Mutating a minibinder against a Legionella isomerase

A surface made mostly of loops poses an awkward chemical problem: exposed backbone and polar side chains are already well served by water, and a binder must repay the cost of displacing it. The target here, 5-carboxymethyl-2-hydroxymuconate Delta-isomerase from Legionella, offered such a site, with a few hydrophobic side chains among the polar ones. Every structure and effect described below was computed by a model rather than measured.

Target sequence: MPLIILEYSNNIYPTPDIKAFFAKIHQLLEKELPTQLSSCKSRCVVHDSFYIGDGSIKNAFTHLAIKIMPGRTVEKKQQVLKEVMDIMNEFFQRYEGSMNLQKSVELMDLDVHYLKDFKSA

Starting binder, 68 residues: MSELEKELMERFGLPLFDAEKVAHYVDQVKRKGDLRRYSDIREWLRESGVSEEDVEEIVEIAKREVAQ

The predicted pose of the binder on its target:
């Protein structure tokens, strides 16, 4: 059940098309993990308070955290991470000429103590 | 392009990217009331090489825009 969280500093502007970004991430995960599209849930947090490196107002970050059900190999996770970073670059690279933008992604297994709601008929 | 962005580019020669950042911070003051964003405008412009005279003039324009 992929849980996806995008975070970035509020000095990133114009805002990228966040819904298009998540749609591409979901389609990638559906195809490559694989997983069901309907199971992917994404959210975004824009940070109004942040401090990066030397504190320059032109320092910025964007970070994508993806949690998935356990069981994929290290090799599959590394492949997916590379493809996810390509999508990150597509949507965020425009700021790199004028800002010191740091981009990161991580792909983690959900905790063994994970429970989702089950609806019985 | 907003009228604010156009004015900043035409009067002060700001590149589009810098004019967009100023307009972005102005919108945050309008929406959230957080006057600390004026410090962000100053800091952005100073780090972009804008003269102190122009920085303060742009901040006064920003304040008038917020007050509308």
């Amino acid at each position: 059940m992929p849980l996806i969280i995008l975070e970035y500093s509020n000095n990133i502007y114009p805002t990228p098309d966040i819904k298009a970004f998540f749609a591409k991430i979901h389609q990638l995960l559906e195809k490559e993990l694989p997983t069901q599209l309907s199971s992917c849930k994404s959210r975004c947090v824009v940070h109004d308070s942040f401090y990066i490196g030397d504190g320059s107002i032109k320092n910025a970050f964007t970070h994508l955290a993806i949690k998935i059900m356990p069981g994929r190999t290290v090799e599959k996770k590394q492949q997916v991470l590379k493809e996810v970073m390509d999508i990150m670059n597509e949507f965020f690279q425009r700021y790199e000429g004028s800002m010191n933008l740091q981009k990161s992604v991580e792909l983690m297994d959900l905790d063994v103590h994970y429970l989702k709601d089950f609806k019985s008929a | 392009m907003s009228e604010l962005e156009k004015e900043l580019m035409e009067r002060f020669g700001l590149p589009l990217f810098d004019a967009e950042k100023v307009a972005h911070y102005v919108d945050q003051v309008k929406r959230k009331g957080d006057l600390r964003r004026y410090s962000d405008i100053r800091e952005w412009l100073r780090e972009s090489g804008v003269s102190e005279e122009d920085v303060e003039e742009i901040v006064e324009i920003a304040k008038r825009e917020v007050a509308q």

In the starting model, the binder's second helix lay along the target's N10 to P14 stretch and reached its D48 and S98, while the third helix covered the target's S56, I57 and K58. Each trial mutated the template, meaning the best design so far, and was judged against it.

With F17K, the first trial, predicted binding weakened. The binder's F17, on helix 2, had rested against the target's Y95, S98 and M99, and with lysine the model could not place the binder reliably. A charged amine was probably a poor substitute for a ring on that partly hydrophobic patch.

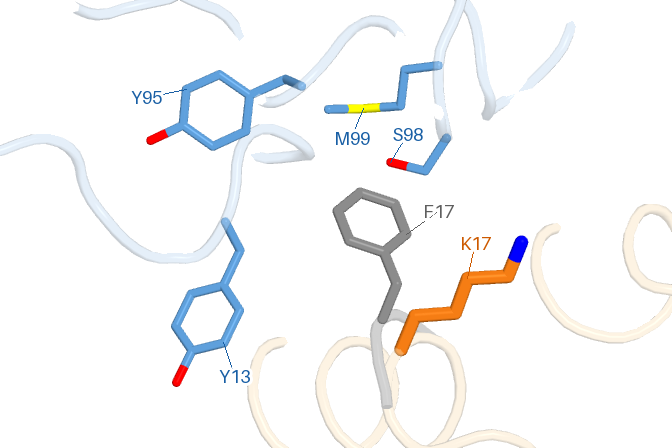
F17K near the target's Y13, Y95, S98 and M99, with the old side chain gray, the new one orange and target residues blue. Here and below, any dashes link polar atoms that lie close in one sampled model; the text counts only contacts that most of the models share.

Variant K21M showed a large gain in predicted affinity. The helix 2 lysine had hydrogen-bonded to the backbone of the target's N11 and Y13 and touched Y13; methionine gave up those bonds and lay against both residues. Elsewhere, the binder's Q28 engaged the target's N10 and its R37 settled against D48, while its F17 and W44 left M99. I suspect methionine filled the space without the cost of stripping water from a charge. This became the template.

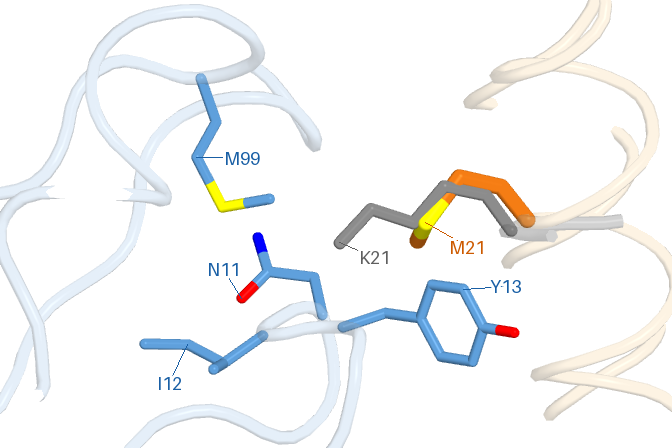
K21M beside the target's N11, I12, Y13 and M99.

By the model's reckoning, the F17I and Q28E variant was a weaker binder than the template. Isoleucine kept the contact with the target's S98. Further along helix 2, Q28 had hydrogen-bonded to the target's N10, including its backbone, whereas glutamate lost those bonds and sat near the target's negative D48. The binder's R37 also stopped packing there. Repulsion is plausible, although the two mutations were not separated.

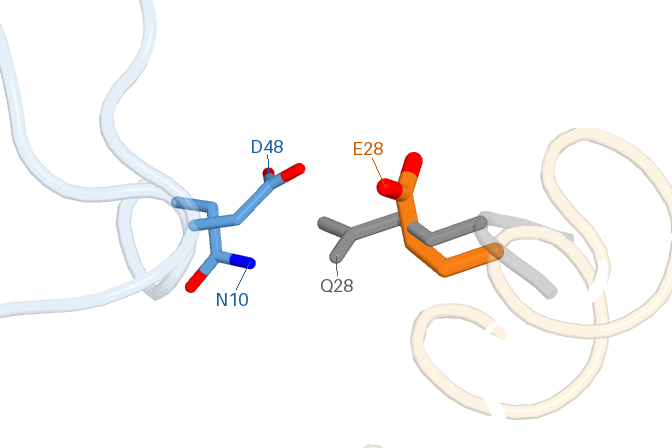
Q28E with the target's N10 and D48.

With Y25Q and R37H, computed binding weakened sharply. Y25, on helix 2, had only grazed the target's N10, N11 and I57, while R37, on helix 3, lay against the target's D48 and hydrogen-bonded to its backbone. The variant had no dependable docking arrangement. Histidine is shorter and mostly neutral, but either change could have been responsible.

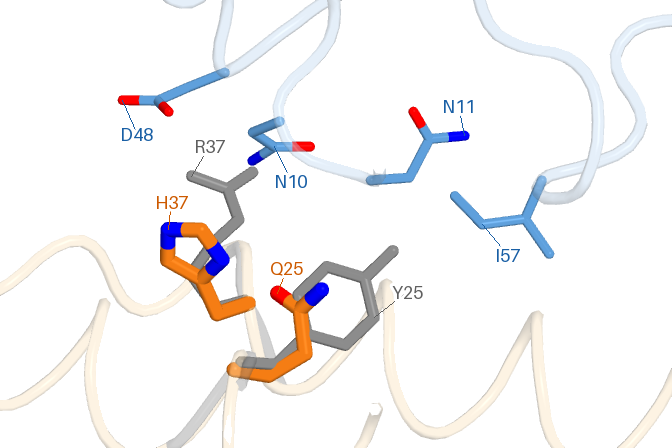
R37H and Y25Q laid onto the earlier design's pose, with the target's N10, N11, D48 and I57.

Variant R37S suffered a large loss in predicted affinity. Serine made no lasting contact where arginine had held the target's D48. The binder's Q28 also let go of N10, and its M21 of Y13, although its F17 regained M99. The arginine's reach seemed to steady the neighbouring interface too.

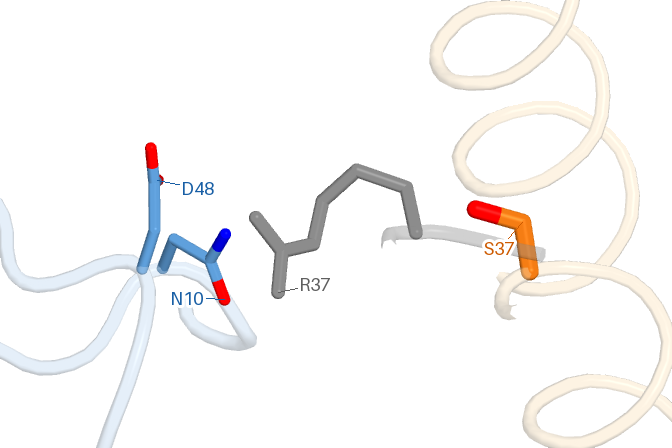
R37S with the target's N10 and D48.

The model judged Q28R a much weaker binder than the template. Glutamine had fitted against the target's N10, and arginine left the complex without a trustworthy pose. A positive charge near the target's D48 might sound attractive, but the larger group perhaps crowded a spot already served by the binder's K32 and R37.

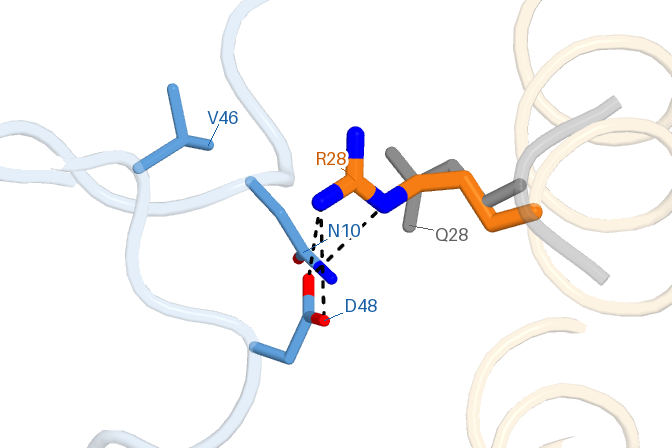
Q28R among the target's N10, V46 and D48.

With H24R and S48T, expected binding fell steeply. The binder's H24, on helix 2, had hydrogen-bonded to the target's N10 backbone and leaned on Y13; its S48, on helix 3, had hydrogen-bonded to the target's K58. The model could not settle on a complex. Added bulk could have disturbed either site.

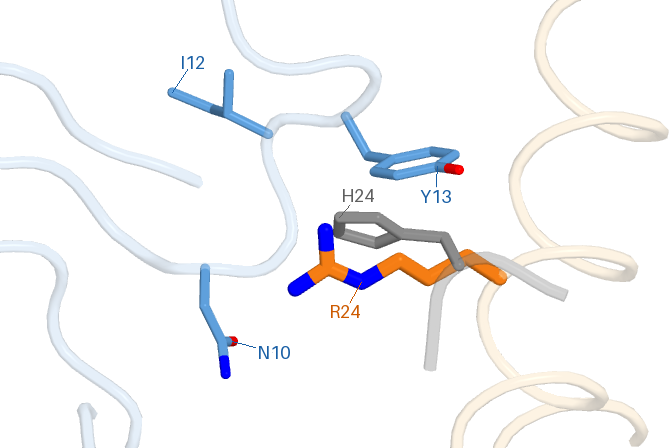
H24R beside the target's N10, I12 and Y13.

Variant R37K brought a large drop in computed affinity. Lysine kept the charge but only brushed the target's N10 and D48, losing the backbone hydrogen bond. The binder's Q28 again released N10, and small gains at the target's M99 and P14 did not compensate. Taken with serine, this suggested that arginine's long, flat guanidinium mattered beyond its charge.

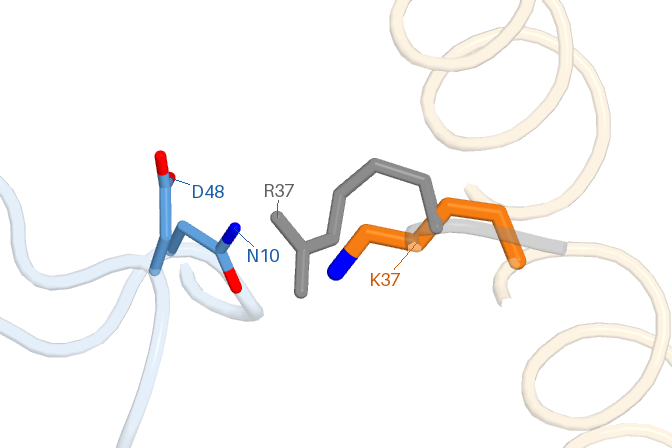
R37K with the target's N10 and D48.

In the model's estimate, E47D bound more weakly than the template. The helix 3 glutamate had lain across the target's S56 and I57, hydrogen-bonding to S56 and the I57 backbone. Aspartate, one methylene shorter, formed a salt bridge with the target's K58 instead. That ion pair was apparently worth less than the close fit to the loop.

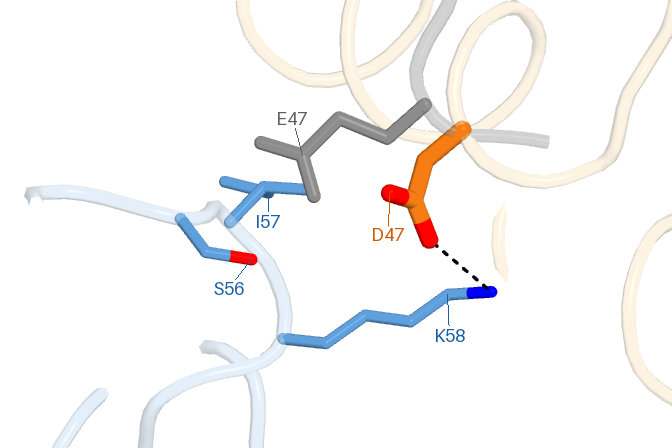
E47D against the target's S56, I57 and K58.

With E43Q, predicted binding improved. The helix 3 glutamate had simply touched the target's I57; glutamine kept that contact and added a hydrogen bond to the target's G55 backbone. An amide can donate to a carbonyl, as a carboxylate cannot, which likely explains the gain. The binder's R37 and E47 lost some packing but kept their hydrogen bonds. The template now carried K21M and E43Q.

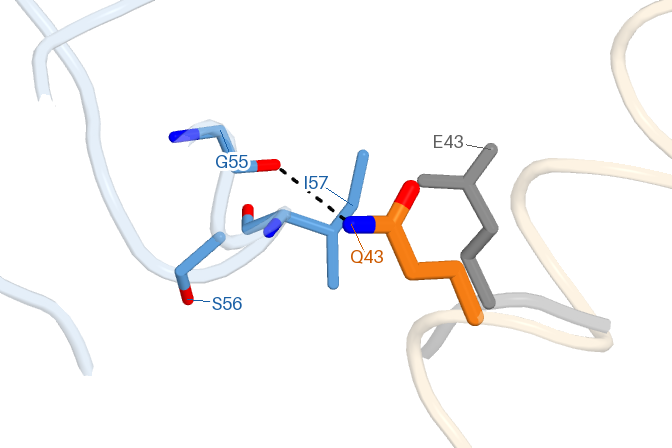
E43Q beside the target's G55, S56 and I57.

Variant S39D with W44Y, both on helix 3, lost a great deal of predicted affinity. Position 39 made no steady target contact with either residue. Tyrosine touched the target's I57 and K58, as tryptophan had, and the binder's M21 picked up M99, so the contacts alone did not explain the loss.

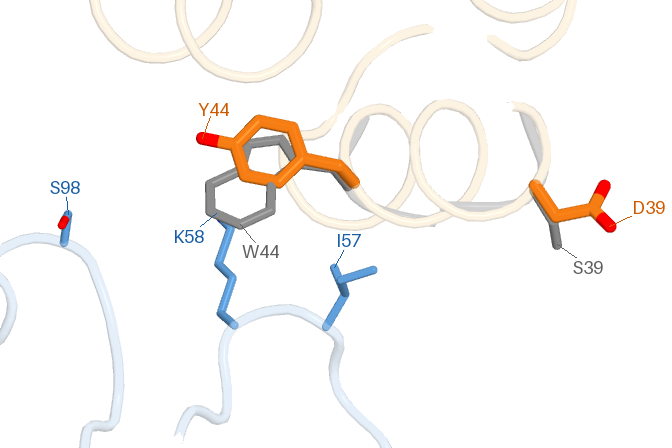
W44Y and S39D, with the target's I57, K58 and S98.

By the model's reckoning, W44Y alone was also far weaker than the template. The contacts repeated those of the previous trial, so this mutation sufficed for a large loss without S39D. Perhaps the broader indole covered the target's I57 and the aliphatic stem of K58 more completely, or better supported the binder's own fold.

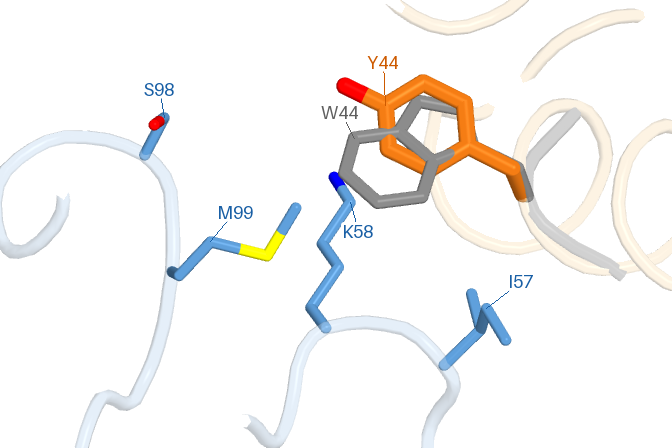
W44Y with the target's I57, K58, S98 and M99.

With L4F, modelled binding held about steady. Neither leucine nor phenylalanine at this helix 1 position made sustained contact with the target, and the template kept its leucine.

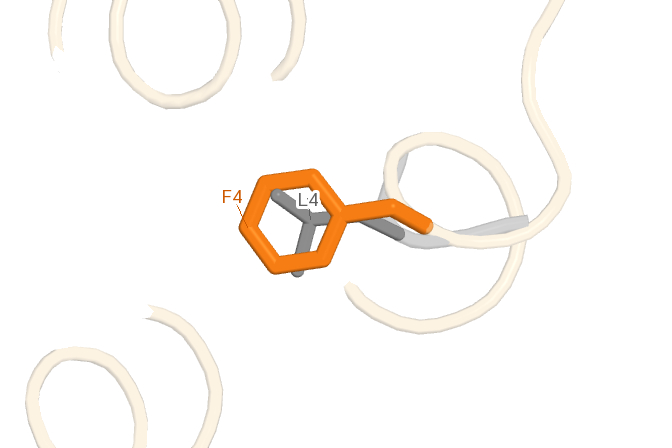
L4F, with no target residue close enough to be drawn.

Variant H24M with W44Q showed a large loss in computed affinity. It removed both the histidine that bonded to the target's N10 backbone and the tryptophan that covered its I57 and K58, and no convincing pose remained. Methionine cannot donate that bond and glutamine offers little hydrophobic surface, but their shares were not resolved.

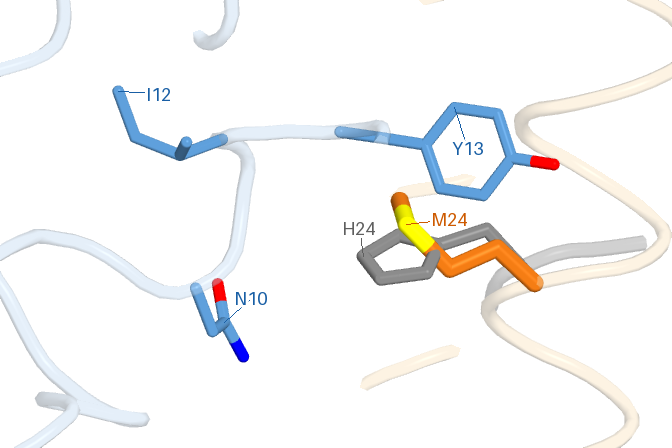
H24M laid onto the earlier design's pose, with the target's N10, I12 and Y13.

The model rated R37K with E47F a far weaker binder than the template. Arginine had bonded to the target's D48 backbone, and glutamate to its S56 and I57; the variant's placement was uncertain. Phenylalanine cannot make those bonds, but R37K had already been costly alone, so E47F could not be judged separately.

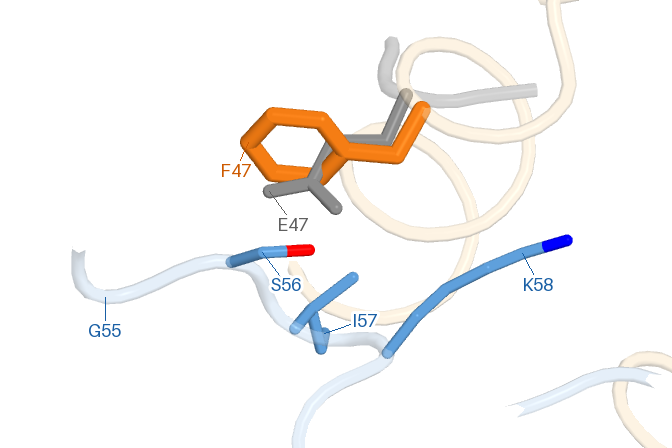
E47F beside the target's G55, S56, I57 and K58.

With E5V and Q28M, predicted binding improved. Position 5, on helix 1, stayed clear of the target before and after. Methionine at 28 gave up glutamine's hydrogen bonds but still nestled against the target's N10, and the binder's E47 regained its packing against I57. Neutral packing may have been enough at 28, though an indirect contribution from E5V cannot be excluded. Both mutations were kept.

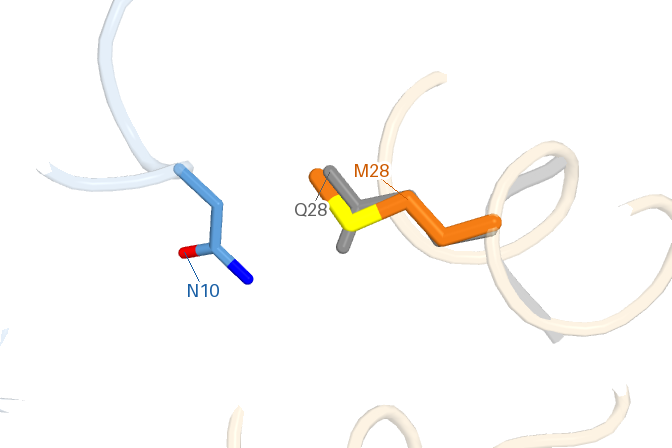
Q28M against the target's N10.

That design, carrying E5V, K21M, Q28M and E43Q, was the best overall, with a confidently modelled interface and far stronger predicted binding than the start.

Final binder: MSELVKELMERFGLPLFDAEMVAHYVDMVKRKGDLRRYSDIRQWLRESGVSEEDVEEIVEIAKREVAQ

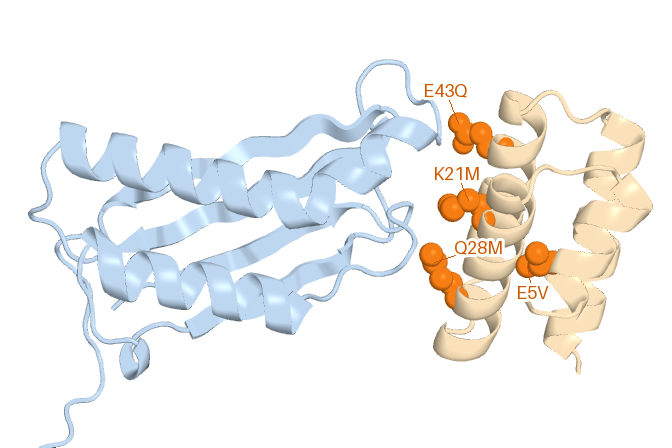
The whole final complex, with the target pale blue, the binder pale orange and the side chains that differ from the start as orange spheres.

For this target, the predictions favor uncharged, flexible side chains on helix 2 against the N10 to Y13 loop: methionine at binder position 21 and, less certainly, at 28, where both charged replacements occurred in weaker designs. Phenylalanine at 17 was preferred to lysine. Histidine at 24 and serine at 48 look worth keeping for their hydrogen bonds, though neither was tested alone.

On helix 3, the predictions favor arginine at 37 for the target's D48 backbone, glutamine at 43 for its G55 backbone, tryptophan at 44 over its I57 and K58, and a full-length glutamate at 47 for its S56 and I57. They argue against putting charge on the hydrophobic contacts and against trusting conservative swaps, since lysine at 37, tyrosine at 44 and aspartate at 47 each lowered expected affinity.